The target is a bacterial AhpC/TSA family protein.

Target sequence: MLKPQAKVPELTVKTVGGSDWTLSEQSPEHFTFVFFYRGYHCPICRKYLGSIDQHLDELSALGINAVAISSDSEERATRSKEEWRIGNLPIGYGLSIEDARKWGLYVSKSIKPDEPELFSEPGLFIVRPDGELYAASIQTMPFTRPSIEELIAGFKYIIPNNYPGRGEA

Starting minibinder sequence: GNEEDQRYILQEIKNEKEFLKENDDPEKQRAILGEAFMLYYYFKDEFSPEIKAKARRVLREAKRYYEEQERLRRLAQ

In silico complex, binder last:
Amino acid sequence: MLKPQAKVPELTVKTVGGSDWTLSEQSPEHFTFVFFYRGYHCPICRKYLGSIDQHLDELSALGINAVAISSDSEERATRSKEEWRIGNLPIGYGLSIEDARKWGLYVSKSIKPDEPELFSEPGLFIVRPDGELYAASIQTMPFTRPSIEELIAGFKYIIPNNYPGRGEA
Amino acid sequence: GNEEDQRYILQEIKNEKEFLKENDDPEKQRAILGEAFMLYYYFKDEFSPEIKAKARRVLREAKRYYEEQERLRRLAQ
């Protein structure tokens, strides 16, 4: 299990319409928000990623960049970007099941035809520019993910007060 | 959300009903039916009355299909 104040694993994925995205090459002023999501088969993920996309300018103003990553193929991730109308949020794809497990994500087996054989369940990892984990939210369900509005409100306090990452013990 | 978002979710609920019919495993059928209901209850407060009614009809049909499959399995035992 990844712990706050420790370094996260290396992470490189391809993005829809872009090049490789590598976490250690990100240089936000304060944090990278890494949003792992279930994939194209998940209608609730559509709503959540749309919410992140709509708040990207506000996140950027706080010194925070973001990425959404799934174990989907390029084709399915492209469908998500296009059909879900995700304009600016980078959509990473091809997360290996091995990397999903290194990050501590839950992995589910398919129960219906539109699901891939295996896929990662949701997780949010908040990472400092030097690769130190600040916070994580990991779950086994597509709903009750962290509210983008609440994240923004909380980080308006965290950033100027230099509140420490908790859960390190 | 807007009508496009509501129609998208309605279509996903319809898709769950079709996936239910494509699966013979009763445990998977029960899970798929559960997902259809979960999807409805998660989004229902965003639905217009028209979309809500259509979604409820799809759920009734899916539930009736599942119950008939259970009945047929019991007869085959």
């Amino acid at each position: 299990m990844l712990k706050p104040q420790a370094k996260v694993p290396e992470l490189t994925v391809k993005t829809v319409g872009g090049s490789d995205w590598t976490l250690s090459e990100q240089s936000p002023e304060h944090f990278t928000f890494v949003f792992f999501y279930r994939g194209y088969h998940c209608p609730i993920c559509r709503k959540y990623l749309g919410s992140i996309d709509q708040h990207l300018d506000e996140l950027s103003a706080l010194g925070i960049n973001a990425v959404a990553i799934s174990s989907d193929s390029e084709e399915r991730a492209t469908r998500s970007k296009e059909e879900w109308r995700i304009g600016n949020l980078p959509i990473g794809y091809g997360l290996s099941i091995e990397d999903a497990r290194k990050w501590g994500l839950y992995v589910s087996k398919s129960i219906k035809p539109d699901e891939p054989e295996l896929f990662s369940e949701p997780g949010l990892f908040i990472v400092r520019p030097d690769g130190e984990l600040y916070a994580a939210s990991i779950q086994t369900m597509p709903f009750t993910r962290p509210s983008i509005e609440e994240l923004i409100a909380g980080f308006k306090y965290i950033i100027p007060n230099n509140y420490p990452g908790r859960g390190e013990a | 959300g807007n009508e496009e978002d509501q129609r998208y979710i309605l279509q996903e609920i319809k898709n769950e009903k079709e996936f239910l019919k494509e699966n013979d495993d009763p445990e998977k059928q029960r899970a798929i039916l559960g997902e259809a209901f979960m999807l409805y209850y998660y989004f229902k407060d965003e639905f217009s009355p028209e979309i809500k009614a259509k979604a409820r009809r799809v759920l009734r049909e899916a539930k009736r299909y599942y119950e008939e499959q259970e009945r047929l399995r019991r007869l085959a035992q």

All structures and effects on binding described here come from computation, and none has been measured experimentally.

## Variant 1: Phe19Tyr, Asn23Glu

Phe19Tyr with Asn23Glu leaves predicted binding essentially unchanged, and the starting design remains the parent. In binder helix 1, tyrosine lies against the target's Lys112, Pro113 and Asp114 loop just as phenylalanine does, consistent with the ring mattering more than the added hydroxyl. Binder loop residue 23 only grazes target Ile111 in either form.

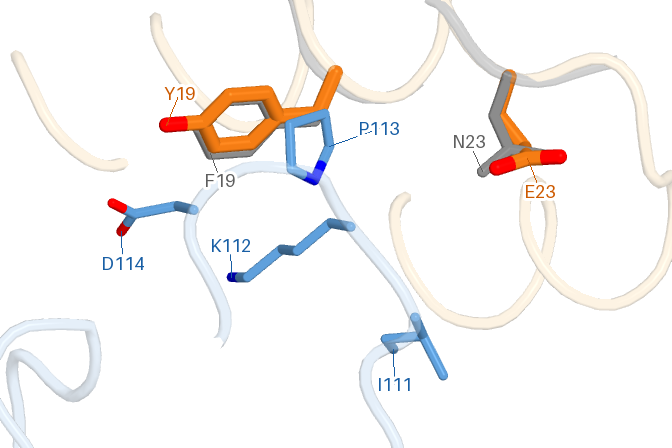
Phe19Tyr and Asn23Glu beside target Ile111, Lys112, Pro113 and Asp114, with old side chains gray, new ones orange and target residues blue. These views use one predicted model apiece and draw its polar contacts as dashes; only those that persist from model to model count as bonds in the text.

## Variant 2: Asn23His, Leu39Ile, Glu46Asp

Predicted binding is reduced by Asn23His, Leu39Ile and Glu46Asp together. Leu39, in binder helix 2, contacts target Pro43 and Ile44, whereas the β-branched isoleucine reaches only Pro43. Binder Tyr8 also loses its contact with that proline. The new Asp46 preserves a salt bridge to target Lys47, and His23 merely brushes the target loop, so poorer hydrophobic packing is a plausible cause.

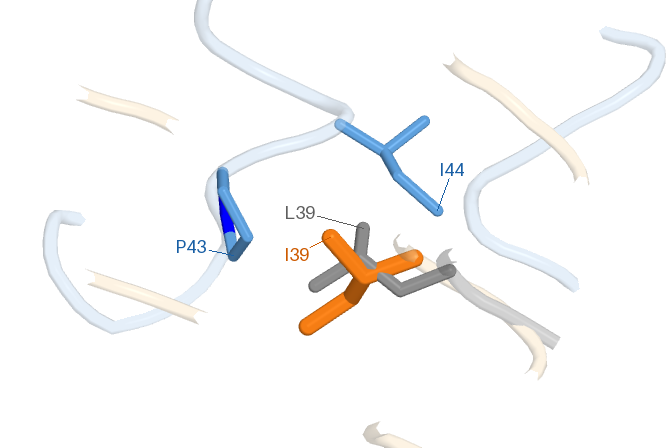
Leu39Ile with target Pro43 and Ile44.

## Variant 3: Ile32Tyr, Leu39Phe

The pair Ile32Tyr and Leu39Phe comes out behind in the prediction. In helix 2, Tyr32 retains the contact with target Lys112 and adds both packing and a backbone hydrogen bond with Ile111. However, Phe39 loses target Ile44, and binder Glu16 no longer rests against Lys112. The aromatic rings may fit these sites less well than the aliphatic side chains they replace.

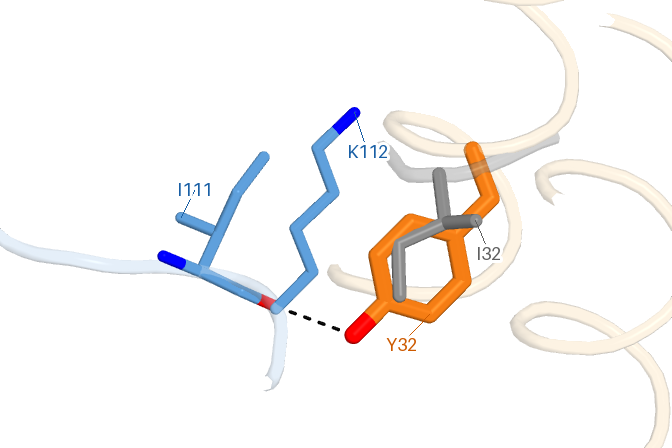
Ile32Tyr with target Ile111 and Lys112.

## Variant 4: Asp5Arg, Glu46Gln

With Asp5Arg and Glu46Gln, predicted affinity falls sharply, and the binder cannot be placed reliably on the target. In the parent, Asp5 in helix 1 pairs with target Arg46, and Glu46 in helix 2 with target Lys47. Reversing one charge and neutralizing the other presumably removes both salt bridges and sets arginine against arginine.

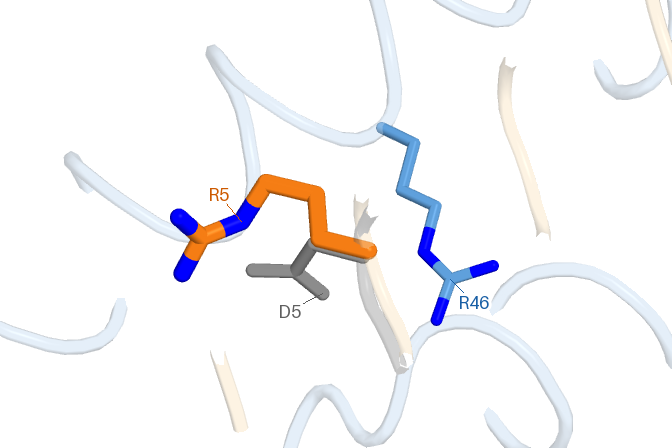
Asp5Arg with target Arg46.

## Variant 5: Glu12His, Phe19Tyr

Combining Glu12His with Phe19Tyr improves predicted binding, and this variant becomes the parent. Glu12, in helix 1, touches target Pro43 but holds its negative charge near target Asp114. The largely neutral histidine keeps the proline contact without that repulsion. Tyr19 has the same partners as phenylalanine and was part of the neutral variant 1, so His12 is the likelier contributor, although it is not tested alone.

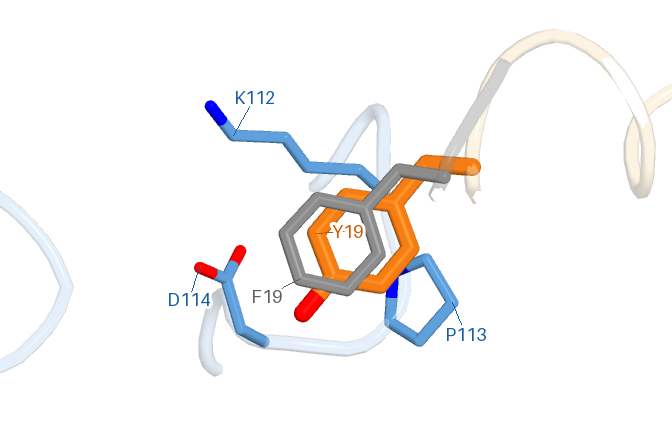
Phe19Tyr with target Lys112, Pro113 and Asp114.

## Variant 6: Glu4Asp, Tyr8Asp

Glu4Asp plus Tyr8Asp, both in helix 1, is computed to be unfavorable. Asp4 appears too short to maintain the salt bridge from Glu4 to target Arg85. Asp8 forms a salt bridge with target Arg46 but gives up the tyrosine's packing against Pro43 and Arg46 and its hydrogen bond to Trp84. The new ion pair does not seem to compensate for these losses.

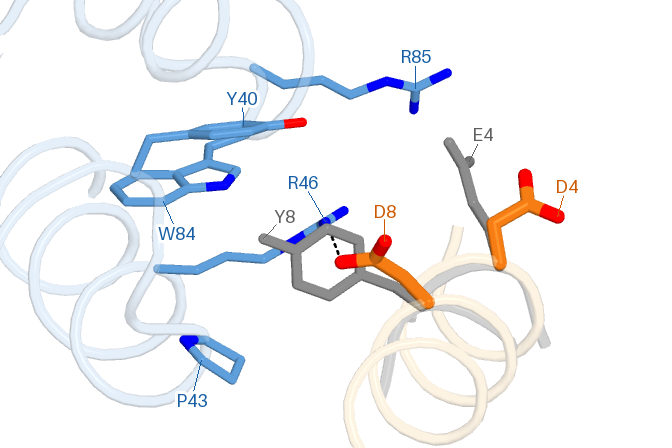
Tyr8Asp and Glu4Asp with target Tyr40, Pro43, Arg46, Trp84 and Arg85.

## Variant 7: Tyr8Phe, Ile32Ser, Met38Glu

Tyr8Phe, Ile32Ser and Met38Glu greatly reduce predicted binding, leaving no trustworthy model of the complex. Phe8 lacks the hydroxyl for a hydrogen bond to target Trp84. In helix 2, a small polar serine replaces the isoleucine beside target Lys112, and a charge replaces the methionine against target Phe143. Any of these could contribute.

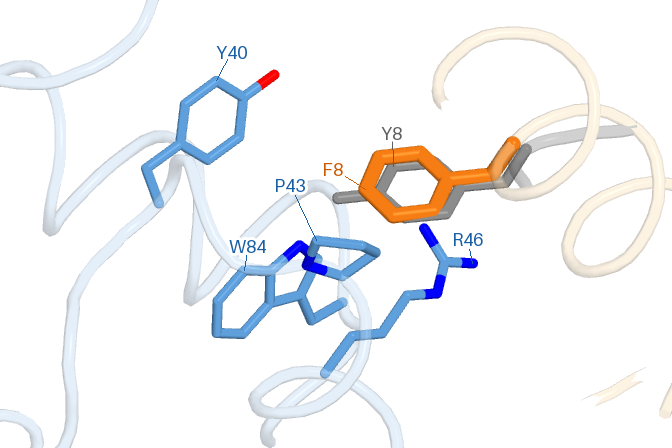
Tyr8Phe with target Tyr40, Pro43, Arg46 and Trp84.

## Variant 8: Ile32Asp, Glu46Ala

Ile32Asp with Glu46Ala finishes far behind the parent in the prediction. Asp32 has only glancing contact with target Ile111 and Lys112, forming no salt bridge to replace the isoleucine's packing. Ala46 cannot pair with target Lys47. These losses apparently outweigh a new hydrogen bond from binder Tyr19 to target Asp114 and a new contact between binder Met38 and target Pro142.

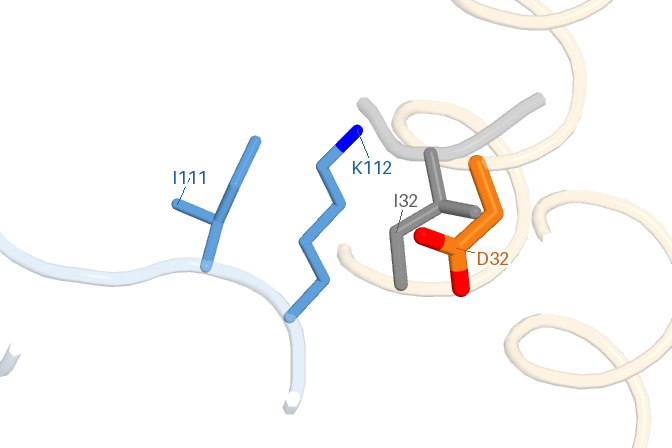
Ile32Asp with target Ile111 and Lys112.

## Variant 9: Tyr8Phe, Glu16Asp

Predicted affinity falls when Tyr8Phe is paired with Glu16Asp. Phe8 still lies against target Pro43 and Arg46, but the hydrogen bond to Trp84 is gone. Further along helix 1, Asp16 keeps the salt bridge to target Lys112 while losing the glutamate's packing against it. Each mutation removes an interaction, and this comparison cannot separate their effects.

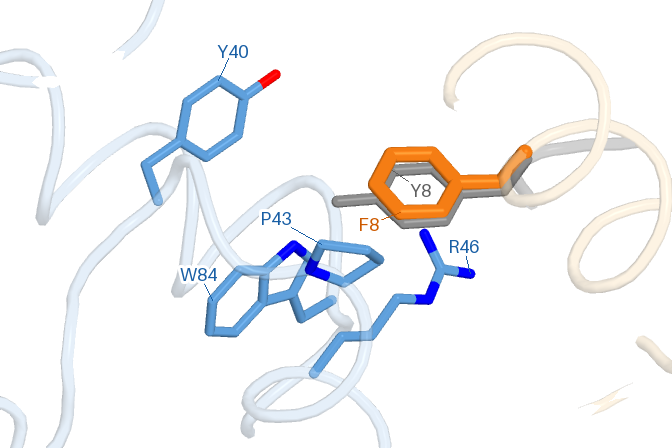
Tyr8Phe with target Tyr40, Pro43, Arg46 and Trp84.

## Variant 10: Tyr19Glu, Glu46Asp

Introducing Tyr19Glu and Glu46Asp reduces predicted binding. Glu19 gains a salt bridge to target Lys112, but it forfeits the ring's contacts along Lys112, Pro113 and Asp114 and brings a like charge close to Asp114. Binder Glu16 also loses its packing against Lys112. Since Asp46 still pairs with target Lys47, position 19 is the more evident suspect.

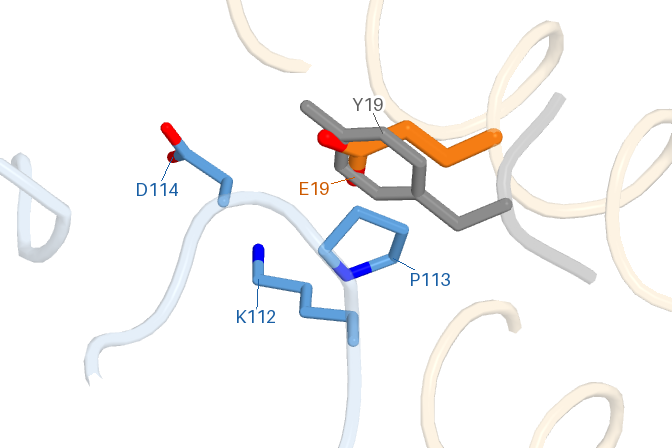
Tyr19Glu with target Lys112, Pro113 and Asp114.

## Variant 11: Ile32Leu, Phe43Tyr

The conservative pair Ile32Leu and Phe43Tyr is computed to be unfavorable. Leu32 keeps the contact with target Lys112 and adds Ile111. Tyr43, also in helix 2, meets target Ile44 and Lys47 as phenylalanine does. The contacts do not explain the decline.

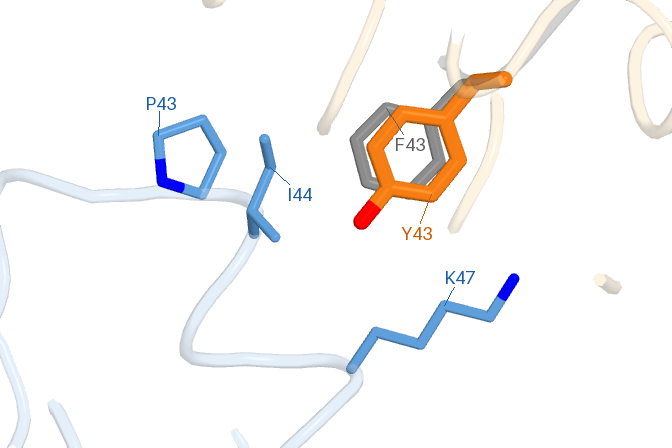
Phe43Tyr with target Pro43, Ile44 and Lys47.

## Variant 12: Glu4Asp, Ile9Lys

Glu4Asp together with Ile9Lys lowers predicted affinity. As in variant 6, Asp4 fails to hold target Arg85, suggesting that the length of glutamate matters. In helix 1, Ile9 only skims target Pro43, and lysine finds no lasting partner. Binder Phe43 also trades its contact with target Lys47 for one with Pro43.

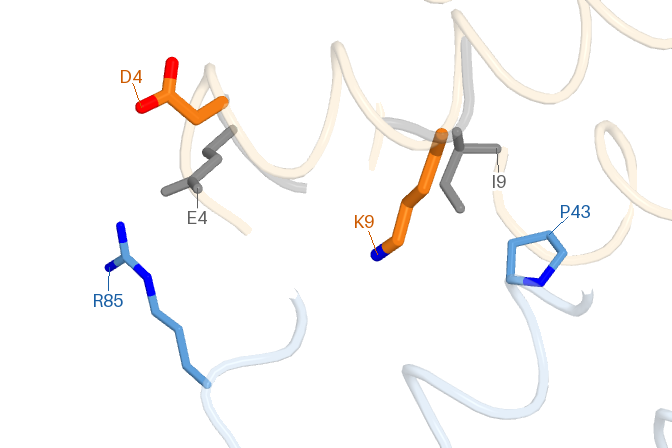
Glu4Asp and Ile9Lys with target Pro43 and Arg85.

## Variant 13: Glu4Pro, Phe43Trp

Predicted binding is strongly reduced with Glu4Pro and Phe43Trp. Proline removes the salt bridge to target Arg85 and may disturb the start of helix 1. Trp43 stays against target Lys47 but loses Ile44, perhaps because the larger ring cannot settle where phenylalanine does.

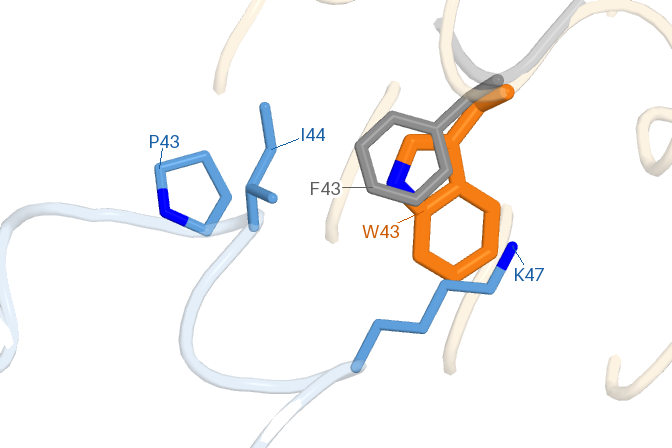
Phe43Trp with target Pro43, Ile44 and Lys47.

## Variant 14: Glu16Arg, Leu39Gln

Glu16Arg and Leu39Gln come out far behind in the prediction. Arg16 hydrogen-bonds to the backbone of target His41 and still touches Lys112, but the salt bridge to that lysine gives way to a meeting of positive charges. The polar Gln39 retains target Pro43 and loses Ile44, as isoleucine and phenylalanine did here. Both changes plausibly contribute.

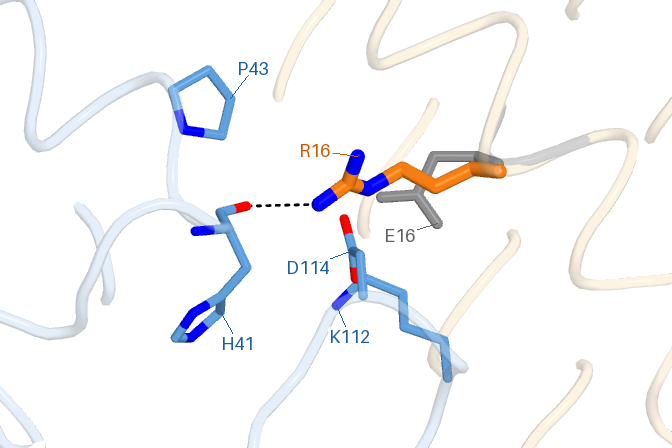
Glu16Arg with target His41, Pro43, Lys112 and Asp114.

## Variant 15: Glu16Asp, Met38Gly

Glu16Asp with Met38Gly is computed to be favorable, and this variant becomes the parent. Here Asp16 keeps both the salt bridge and the packing with target Lys112, while Gly38 gives up most of the methionine's contact with target Phe143. The contacts offer no clear reason for the gain. They do suggest that Met38 is dispensable and that the lost tyrosine hydroxyl may have mattered more than Asp16 in variant 9.

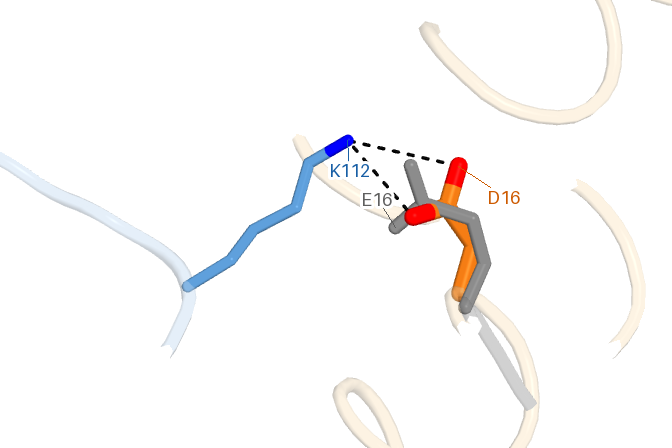
Glu16Asp with target Lys112.

## Variant 16: Arg7Leu, Asn23Glu, Gly34Ala

Predicted affinity rises with Arg7Leu, Asn23Glu and Gly34Ala, and all three are carried into the new parent. Positions 7 (helix 1) and 34 (helix 2) have no persistent target contact before or after, and residue 23 stays at the fringe of target Ile111. Binder Glu35, however, now rests against Ile111. The benefit may be indirect, for example through alanine's greater helix propensity than glycine, but no single mutation can be credited.

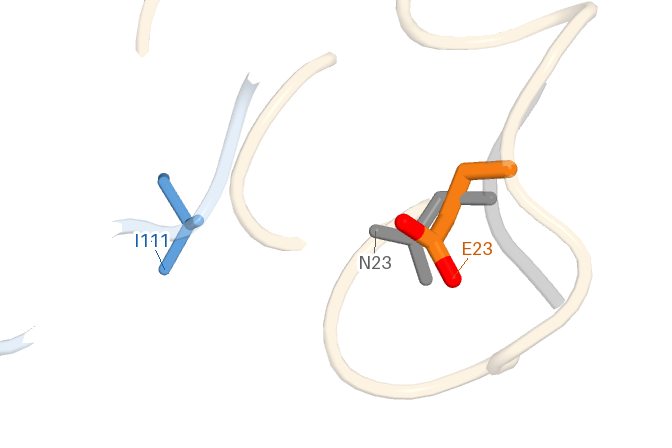
Asn23Glu with target Ile111.

## Variant 17: Tyr8Trp, Tyr42Val

Tyr8Trp combined with Tyr42Val greatly reduces predicted binding. Trp8 spreads across target Tyr40, Pro43, Arg46 and Trp84, and hydrogen-bonds to Glu83 instead of Trp84. Val42, in helix 2, still touches target Ile44 and Phe143, although its small side chain probably covers less of them than tyrosine does. Binder Asp16 also loses its packing against target Lys112. The contacts alone do not account for so large a drop.

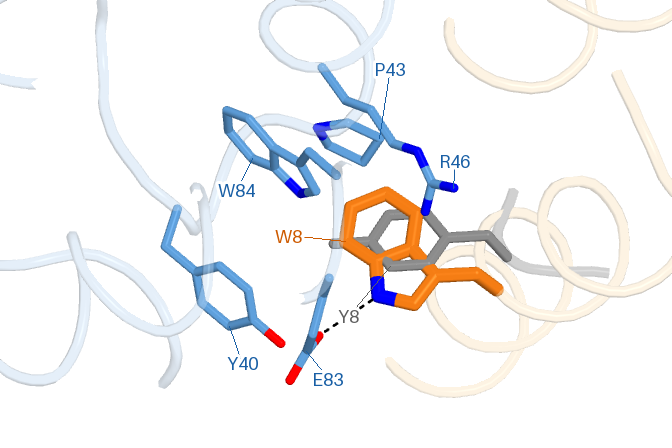
Tyr8Trp with target Tyr40, Pro43, Arg46, Glu83 and Trp84.

## Final design and interface preferences

The best design overall is variant 16, which carries Arg7Leu, Glu12His, Glu16Asp, Phe19Tyr, Asn23Glu, Gly34Ala and Met38Gly. Its interface is modelled with confidence, and its predicted binding is much better than that of the starting design.

Final sequence: GNEEDQLYILQHIKNDKEYLKEEDDPEKQRAILAEAFGLYYYFKDEFSPEIKAKARRVLREAKRYYEEQERLRRLAQ

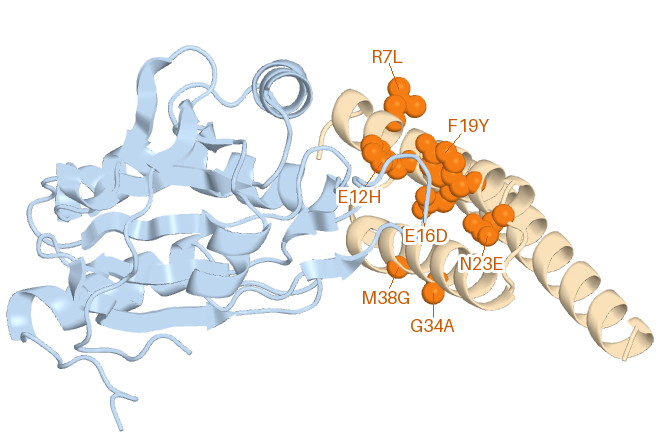
The final complex, with the target pale blue, the binder pale orange and side chains that differ from the start as orange spheres.

The predictions favor a binder that covers the target's Pro43, Ile44 and Phe143 with well-fitted hydrophobic side chains: Leu39, Tyr42 and Phe43 from helix 2. From helix 1, Tyr8 adds a ring against target Pro43 and Arg46 and a hydrogen bond to Trp84. At the target's Lys112 loop, the preferred binder residues are an aromatic at 19 and isoleucine at 32. Binder position 12, near target Asp114, appears better served by histidine than by an acid.

Around this packing, the models favor acidic binder residues facing the target's basic ones: Glu4 to Arg85, Asp5 to Arg46, Glu46 to Lys47, and Asp16 and Glu35 to Lys112. Position 4 seems to need the reach of glutamate, whereas position 16 can accept either acid.

Because the mutations were tested in groups, these preferences are inferences. The predictions argue against removing or reversing the paired charges, exchanging the rings at binder positions 8 and 19 for salt bridges, and making replacements at 39 or 43 that lose target Ile44. They also discourage simply adding bulk, since variants with larger aromatics at 8 or 32 gain contacts and still come out behind.